User: The target is a RidA/YER057c/UK114 family protein from Pseudomonadota.

Target sequence: MSINRISSNPRLSGAVTFADLVFLSGQVPGASTEVGAQTREVLEKIDVLLAEAGSDKDHLLSATIYLKDIGEDFAAMNEAWSAWLTPGQAPTRTTVQAELARPQVRVEITVIAARR

Starting nanobody, numbered sequentially along the chain: DVQLVESGGGLVQAGGSLRLSCAASGFTFSDDGMYWGRQAPGKGREWVSFIKPDGSSTAYASSVKGRFTISRDNAKNTLYLQMNNLKPEDTALYYCAKLVTFSDGNITISWGQGTQVTVSS

In silico complex, binder last:
Amino acid sequence: MSINRISSNPRLSGAVTFADLVFLSGQVPGASTEVGAQTREVLEKIDVLLAEAGSDKDHLLSATIYLKDIGEDFAAMNEAWSAWLTPGQAPTRTTVQAELARPQVRVEITVIAARR
Amino acid sequence: DVQLVESGGGLVQAGGSLRLSCAASGFTFSDDGMYWGRQAPGKGREWVSFIKPDGSSTAYASSVKGRFTISRDNAKNTLYLQMNNLKPEDTALYYCAKLVTFSDGNITISWGQGTQVTVSS
């Protein structure tokens, strides 16, 4: 089986496909400071990477959501996440607090999906 | 410096057709997959269609599949979206886009300014 790498640099690939599976690197927000807006930015990047990998948000299998401050950020992140999903198509999901790589980043999301 | 300029939007009756164009410059167009996205009033941007760098494969959001066709002309650095059988729910600002990967691994989306499509009933 072949491995296909998308949006790669020497340290990571934005997405990797293997057989019917698609793995995304954790996506981080752009310039927004508020976690709801940050989540929407992250989900935009996920949409585009999934499309390039031959998948979409209706083929999600698993999602891991990392929050800088889960007590403060959970509700606003969930609002953006729920608005983005197609009803009835939610993946498995883990949401945890973690130290994120840059001080302004409040959310990071990685997903595994099936190819269409 | 990535530049994406959309054109071809307008007002059209339901059931009608439009063809959008996106003139690309500032990067090697033939090296990159290209996207169309759209933003309806009060909603976030959503992807609409994708085409591989060589044009060999395309993908569509379920809401437009069978009605919209993405294509590209790598000799003219131009991306196209043929939109047929338009519906009022297709009313949106339409953008072409590409992914930009930075050396630190960060990925961003470079969007054009958009072209307005309005579908009247």

The structures and binding effects here are model predictions, so experiments might show something different.

Can the binder edit N106S be regarded as beneficial for engagement of the target?

Reply: No, it is predicted to be inconsequential. Asn106 in CDR3 only grazes the target's Val28, Lys45 and Arg102, and the shorter serine makes no lasting contact. There seems to be little to lose here, and the starting design stays.

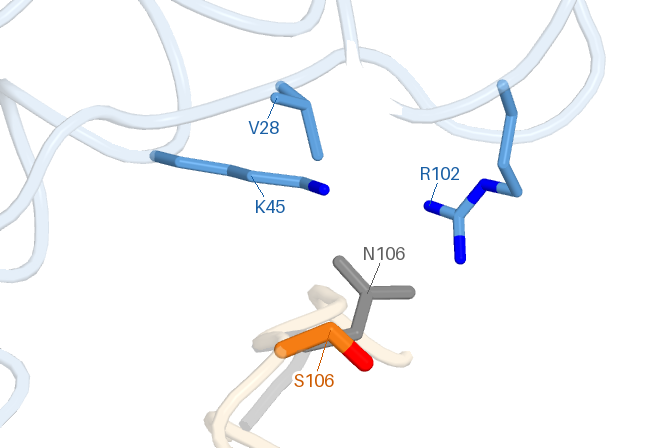
N106S near target Val28, Lys45 and Arg102, with the old side chain gray, the new one orange and target residues blue. The close-ups each come from a single predicted structure, whose polar contacts are dashed; the text goes by what most predictions agree on, which may be fewer bonds.

User: Would T101S be considered an affinity-maturing change?

Reply: No, predicted affinity stays flat. With or without threonine's methyl group, this CDR3 residue just brushes target Ser7. The backbone hydrogen bond between binder Ser103 and target Asn9 disappears at no evident cost. Thr101 is kept.

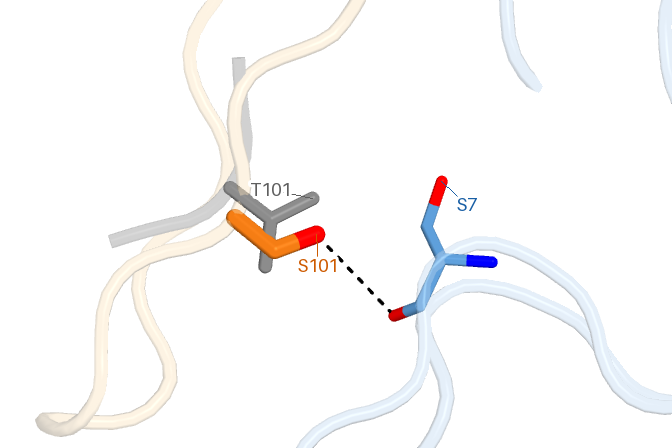
T101S beside target Ser7.

User: In which direction does Y35A shift affinity for the target?

Reply: Downward; affinity is predicted to drop. Tyr35 in CDR1 rests against target Val48 and hydrogen bonds to that residue's backbone and to target Glu52. With alanine, the binder has no reliably predicted placement, probably because a methyl group can neither fill the space nor make those bonds. The edit is dropped.

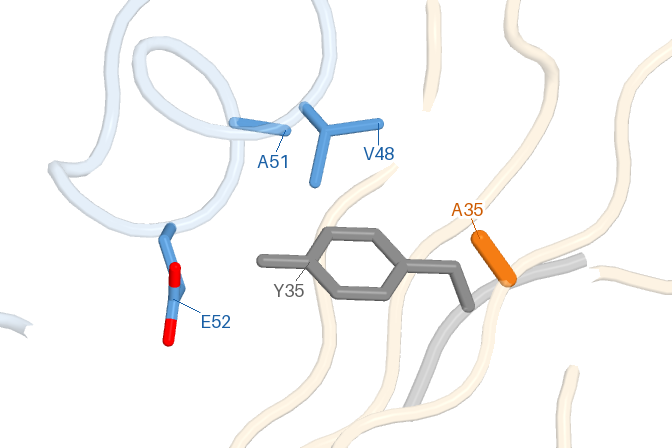
Y35A with target Val48, Ala51 and Glu52.

User: Is F50H beneficial for engaging the target?

Reply: No, its computed effect is negligible. Phe50 in CDR2 lies against Ala51 and Glu52 on a target helix, while histidine keeps only the Ala51 contact. A smaller, more polar ring appears to be an adequate substitute, but Phe50 stays.

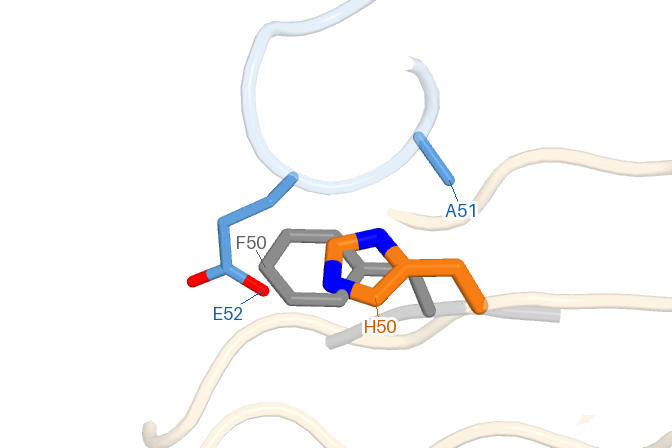
F50H beside target Ala51 and Glu52.

User: Would L99F count as affinity maturation?

Reply: No, it erodes predicted affinity. Leu99 in CDR3 makes hydrophobic contact with target Val48 and Leu49, and with phenylalanine the binding arrangement becomes uncertain. The rigid ring may be too bulky for this spot, and it is not carried forward.

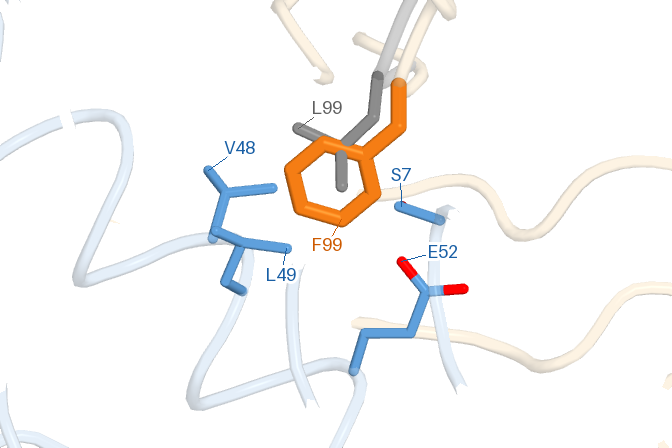
L99F laid onto the earlier design's pose, with target Ser7, Val48, Leu49 and Glu52.

User: Predict which way L99V moves affinity.

Reply: Upward; affinity is expected to rise. Valine keeps leucine's contact with target Val48 and gives up target Leu49, while binder Ile107 gains packing against target Lys45. Taken with the phenylalanine trial, this suggests that a compact side chain lets CDR3 settle better against the helix. The Val99 variant becomes the best design so far.

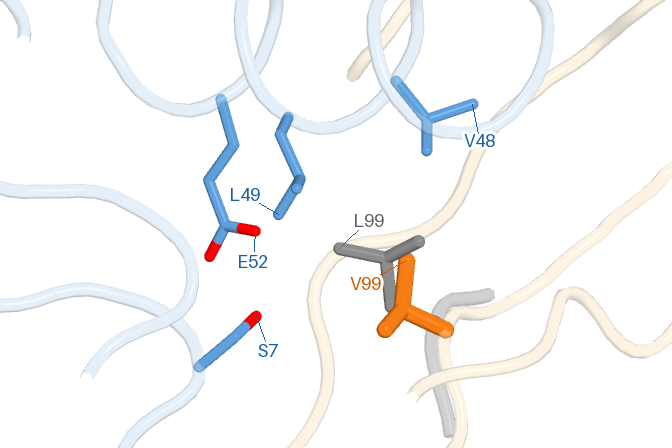
L99V with target Ser7, Val48, Leu49 and Glu52.

User: On that design, can S103Y be regarded as beneficial?

Reply: No, it is modelled as inconsequential. Ser103 in CDR3 now only skims target Asn9 and Arg11. Tyrosine makes a backbone hydrogen bond with that asparagine, but its large ring finds no packing, which may explain the lack of gain. Ser103 remains.

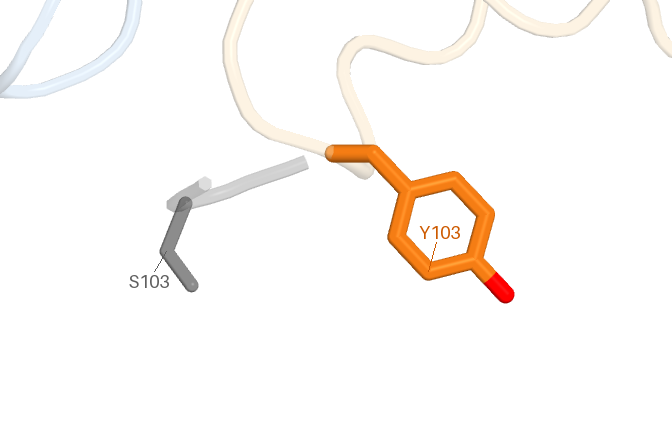
S103Y, with the old binder laid onto the new pose.

User: Does I109L mature affinity?

Reply: No, computed affinity erodes. Ile109 in CDR3 sits against target Glu44, Lys45 and Val48, and leucine loses the lysine contact. Binder Val99 also comes off target Val48. New contacts from binder Asn106 to target Val28 and binder Trp111 to target Glu44 do not compensate. Since the two side chains are isomers, the position of the branch probably matters. Ile109 stays.

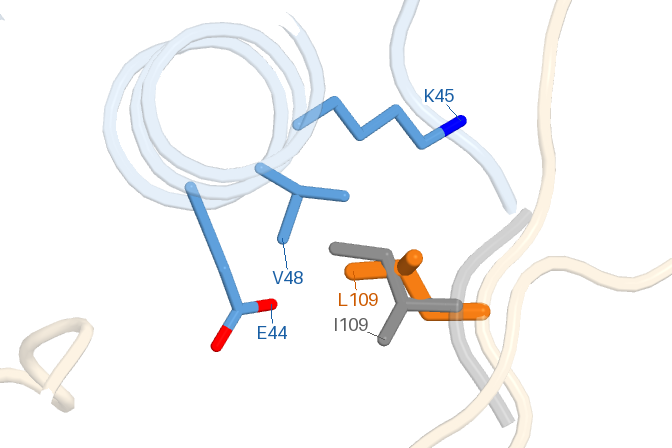
I109L against target Glu44, Lys45 and Val48.

User: Which way does T108I shift affinity?

Reply: Downward, according to the prediction. Thr108 in CDR3 lightly touches target Lys45, whereas isoleucine holds no stable contact. Binder Arg45 gains packing on target Glu44, but binder Val99 loses target Val48. Replacing the hydroxyl with a larger nonpolar group may shift the loop, so the harm could be indirect. Thr108 is retained.

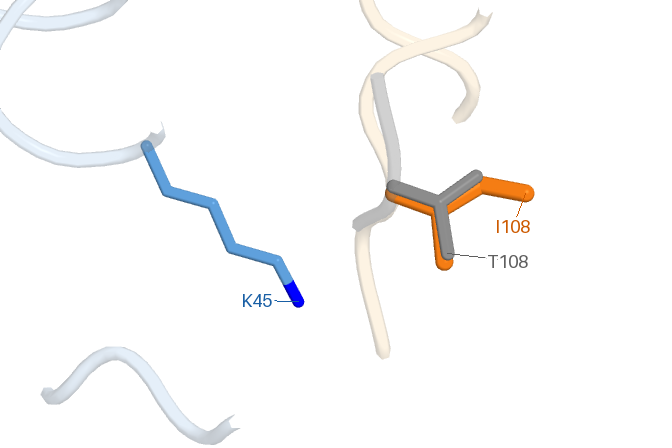
T108I near target Lys45.

User: Does A59W benefit engagement of the target?

Reply: No, it is predicted to be detrimental. Ala59 in CDR2 scarcely reaches target Arg116, and tryptophan packs against it. However, binder Trp47 trades target Ala51 for Val48, and binder Ile109 loses target Lys45. The bulky ring seems to gain its contact by disturbing the fit along the helix. Ala59 stays.

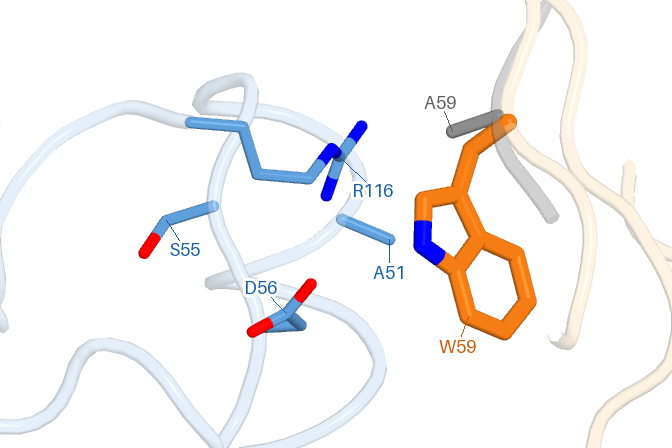
A59W with target Ala51, Ser55, Asp56 and Arg116.

User: Would N106Y be an affinity-maturing edit?

Reply: No, modelled affinity stays flat. Asparagine's glancing contacts with target Val28, Lys45 and Arg102 give way to tyrosine packing on Val28. As serine is also neutral, this CDR3 position looks tolerant and peripheral. Asn106 is kept.

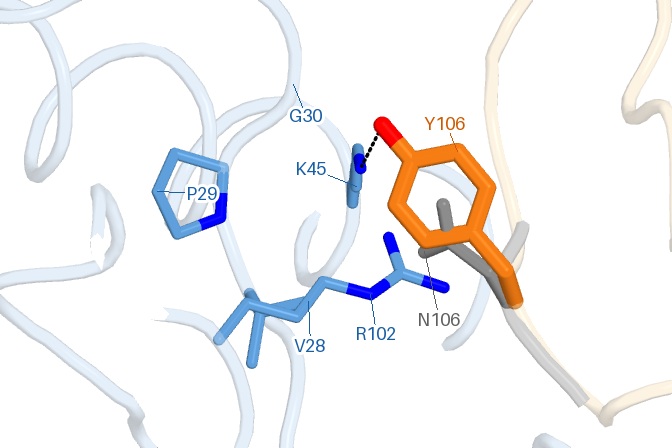
N106Y with target Val28, Pro29, Gly30, Lys45 and Arg102.

User: Predict the direction in which F50K shifts affinity.

Reply: Sharply downward; a large drop is predicted. Phenylalanine covers target Ala51 and Glu52, but with lysine no dependable binding pose emerges. Although lysine could in principle pair with the glutamate, a flexible, charged chain is probably a poor replacement for a flat ring. Phe50 remains.

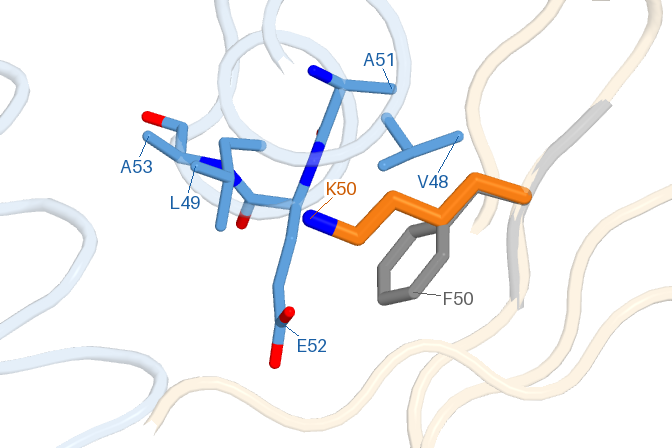
F50K laid onto the earlier design's pose, with target Val48, Leu49, Ala51, Glu52 and Ala53.

User: Can F50L be regarded as beneficial?

Reply: No, it is computed to be detrimental, though less so than lysine. Leucine still contacts target Ala51 and Glu52, and binder Trp111 gains target Glu44. Yet target Val48 loses both its backbone hydrogen bond from binder Tyr35 and its packing with binder Val99. Since histidine is tolerated, ring shape seems to matter more here than hydrophobicity alone. The edit is set aside.

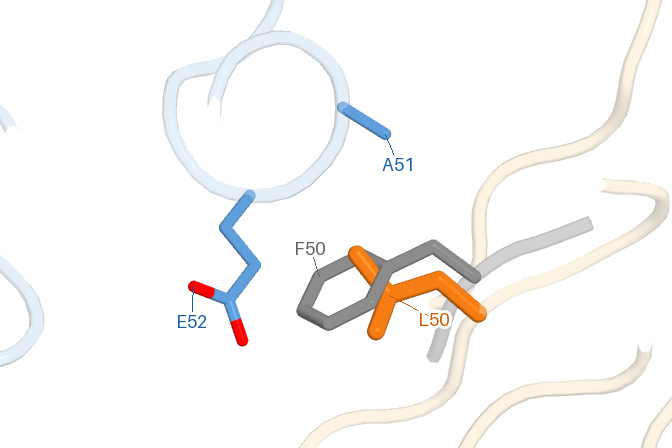
F50L beside target Ala51 and Glu52.

User: Is the binder edit F102L affinity-maturing?

Reply: No, affinity is expected to stay level. Phe102 in CDR3 has a backbone hydrogen bond with target Asn9, which leucine merely grazes. Neither that bond nor the ring appears essential, and the best design so far is unchanged.

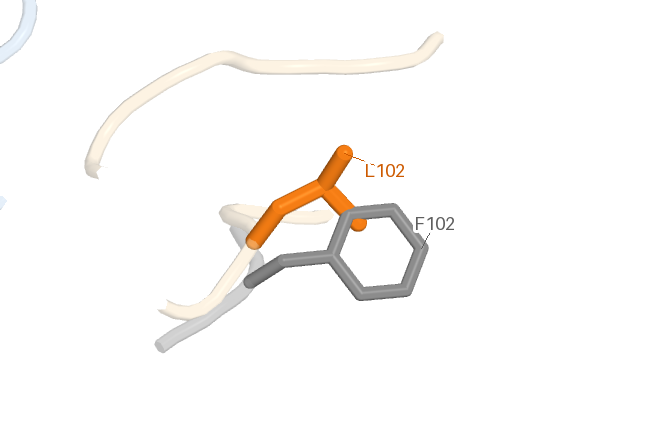
F102L in the binder.

User: In which direction does A59Y move affinity?

Reply: Steeply downward, by prediction. Alanine's faint contact with target Arg116 is replaced by tyrosine lying against target Gly54. That alone does not explain so large a loss, although both aromatic replacements suggest limited room at this CDR2 position. Ala59 is kept.

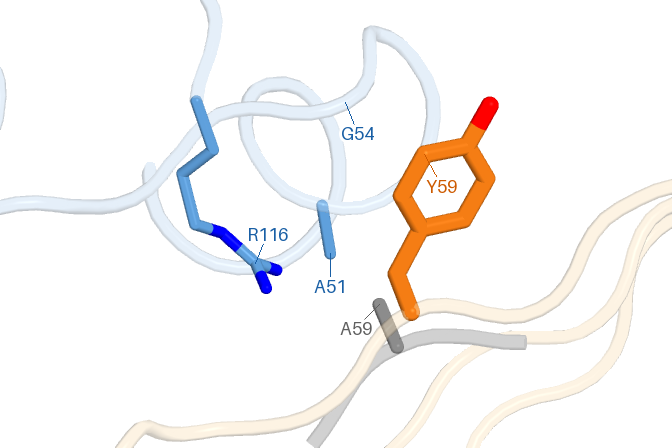
A59Y with target Ala51, Gly54 and Arg116.

User: Is I107F beneficial for engagement of the target?

Reply: Yes, it is predicted to be beneficial. Ile107 in CDR3 packs against target Gln27, Lys45 and Leu49 and has a backbone hydrogen bond with that lysine. Phenylalanine preserves all of this and also reaches target Val48. Its broader face probably covers this nonpolar patch better, outweighing the loss of the hydrogen bond from binder Tyr35 to target Glu52. Phe107 joins Val99 in the best design so far.

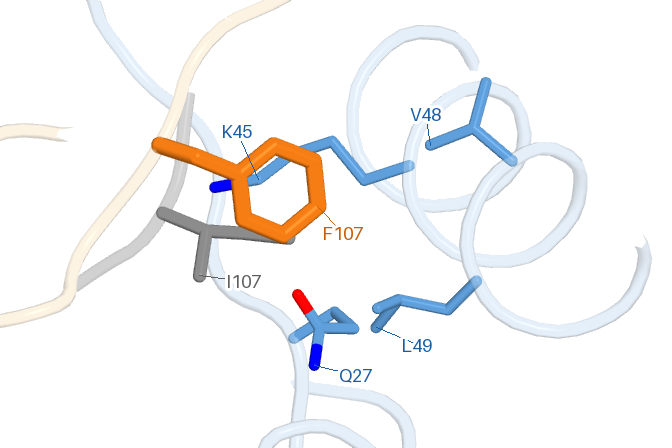
I107F against target Gln27, Lys45, Val48 and Leu49.

User: Would Y35H be considered an affinity-maturing change?

Reply: Yes, it improves predicted affinity. At this stage, Tyr35 in CDR1 leans on target Val48 and hydrogen bonds to its backbone. Histidine gives up that bond but keeps the packing, and adds both packing and a hydrogen bond with target Glu52. Unlike alanine, it retains a ring and a hydrogen bond donor, and its shorter reach may suit the glutamate better. His35 is carried forward.

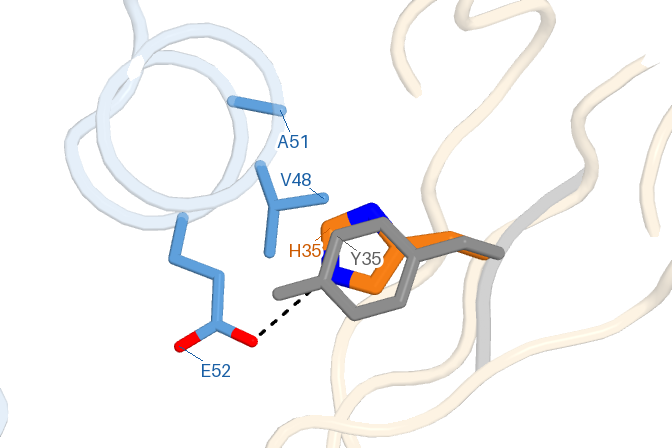
Y35H with target Val48, Ala51 and Glu52.

User: Predict which way D104W shifts affinity.

Reply: Neither way; computed affinity is about the same. Asp104 in CDR3 has backbone hydrogen bonds with target Asn9 and Arg11, while tryptophan only brushes both. Bonds to this target loop again seem to count for little. Asp104 stays.

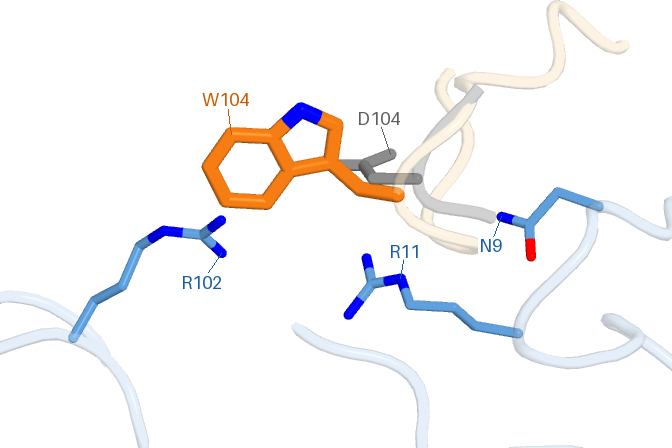
D104W near target Asn9, Arg11 and Arg102.

User: Which design is best overall, and what does this target want from a binder?

Reply: The best design combines L99V, I107F and Y35H. It is predicted to bind far better than the starting nanobody, with a confidently modelled interface.

Final sequence: DVQLVESGGGLVQAGGSLRLSCAASGFTFSDDGMHWGRQAPGKGREWVSFIKPDGSSTAYASSVKGRFTISRDNAKNTLYLQMNNLKPEDTALYYCAKVVTFSDGNFTISWGQGTQVTVSS

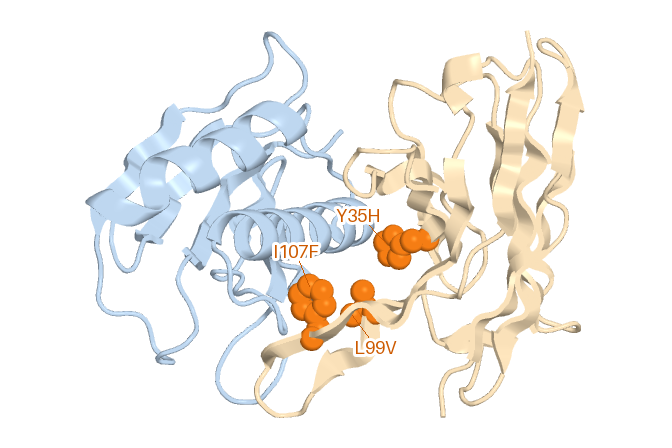
The final complex, with the target pale blue, the binder pale orange and the side chains changed by Y35H, L99V and I107F as orange spheres.

The predictions favor a close fit along the target helix from Glu44 to Glu52. In CDR3, they favor an aromatic Phe107 against target Gln27, Lys45 and Leu49, and a beta-branched Ile109 against target Glu44, Lys45 and Val48. Binder position 35 does best with a small ring that can donate a hydrogen bond, with histidine touching target Val48 and bonding to Glu52. Binder position 50 favors a flat ring, with phenylalanine covering target Ala51 and Glu52. The binder's framework Trp47 rests on target Asp47 and Ala51, though no trial tests a replacement.

Around those contacts, the predictions favor keeping the binder compact, with Val99, Ala59 and Thr108. They disfavor large aromatics at 59 and 99, alanine at 35, lysine or leucine at 50, isoleucine at 108 and leucine at 109. The edits tried at binder positions 101 to 104 and 106 make little difference, even when backbone hydrogen bonds come or go, so fit against the helix appears to matter more than extra contacts at its edges.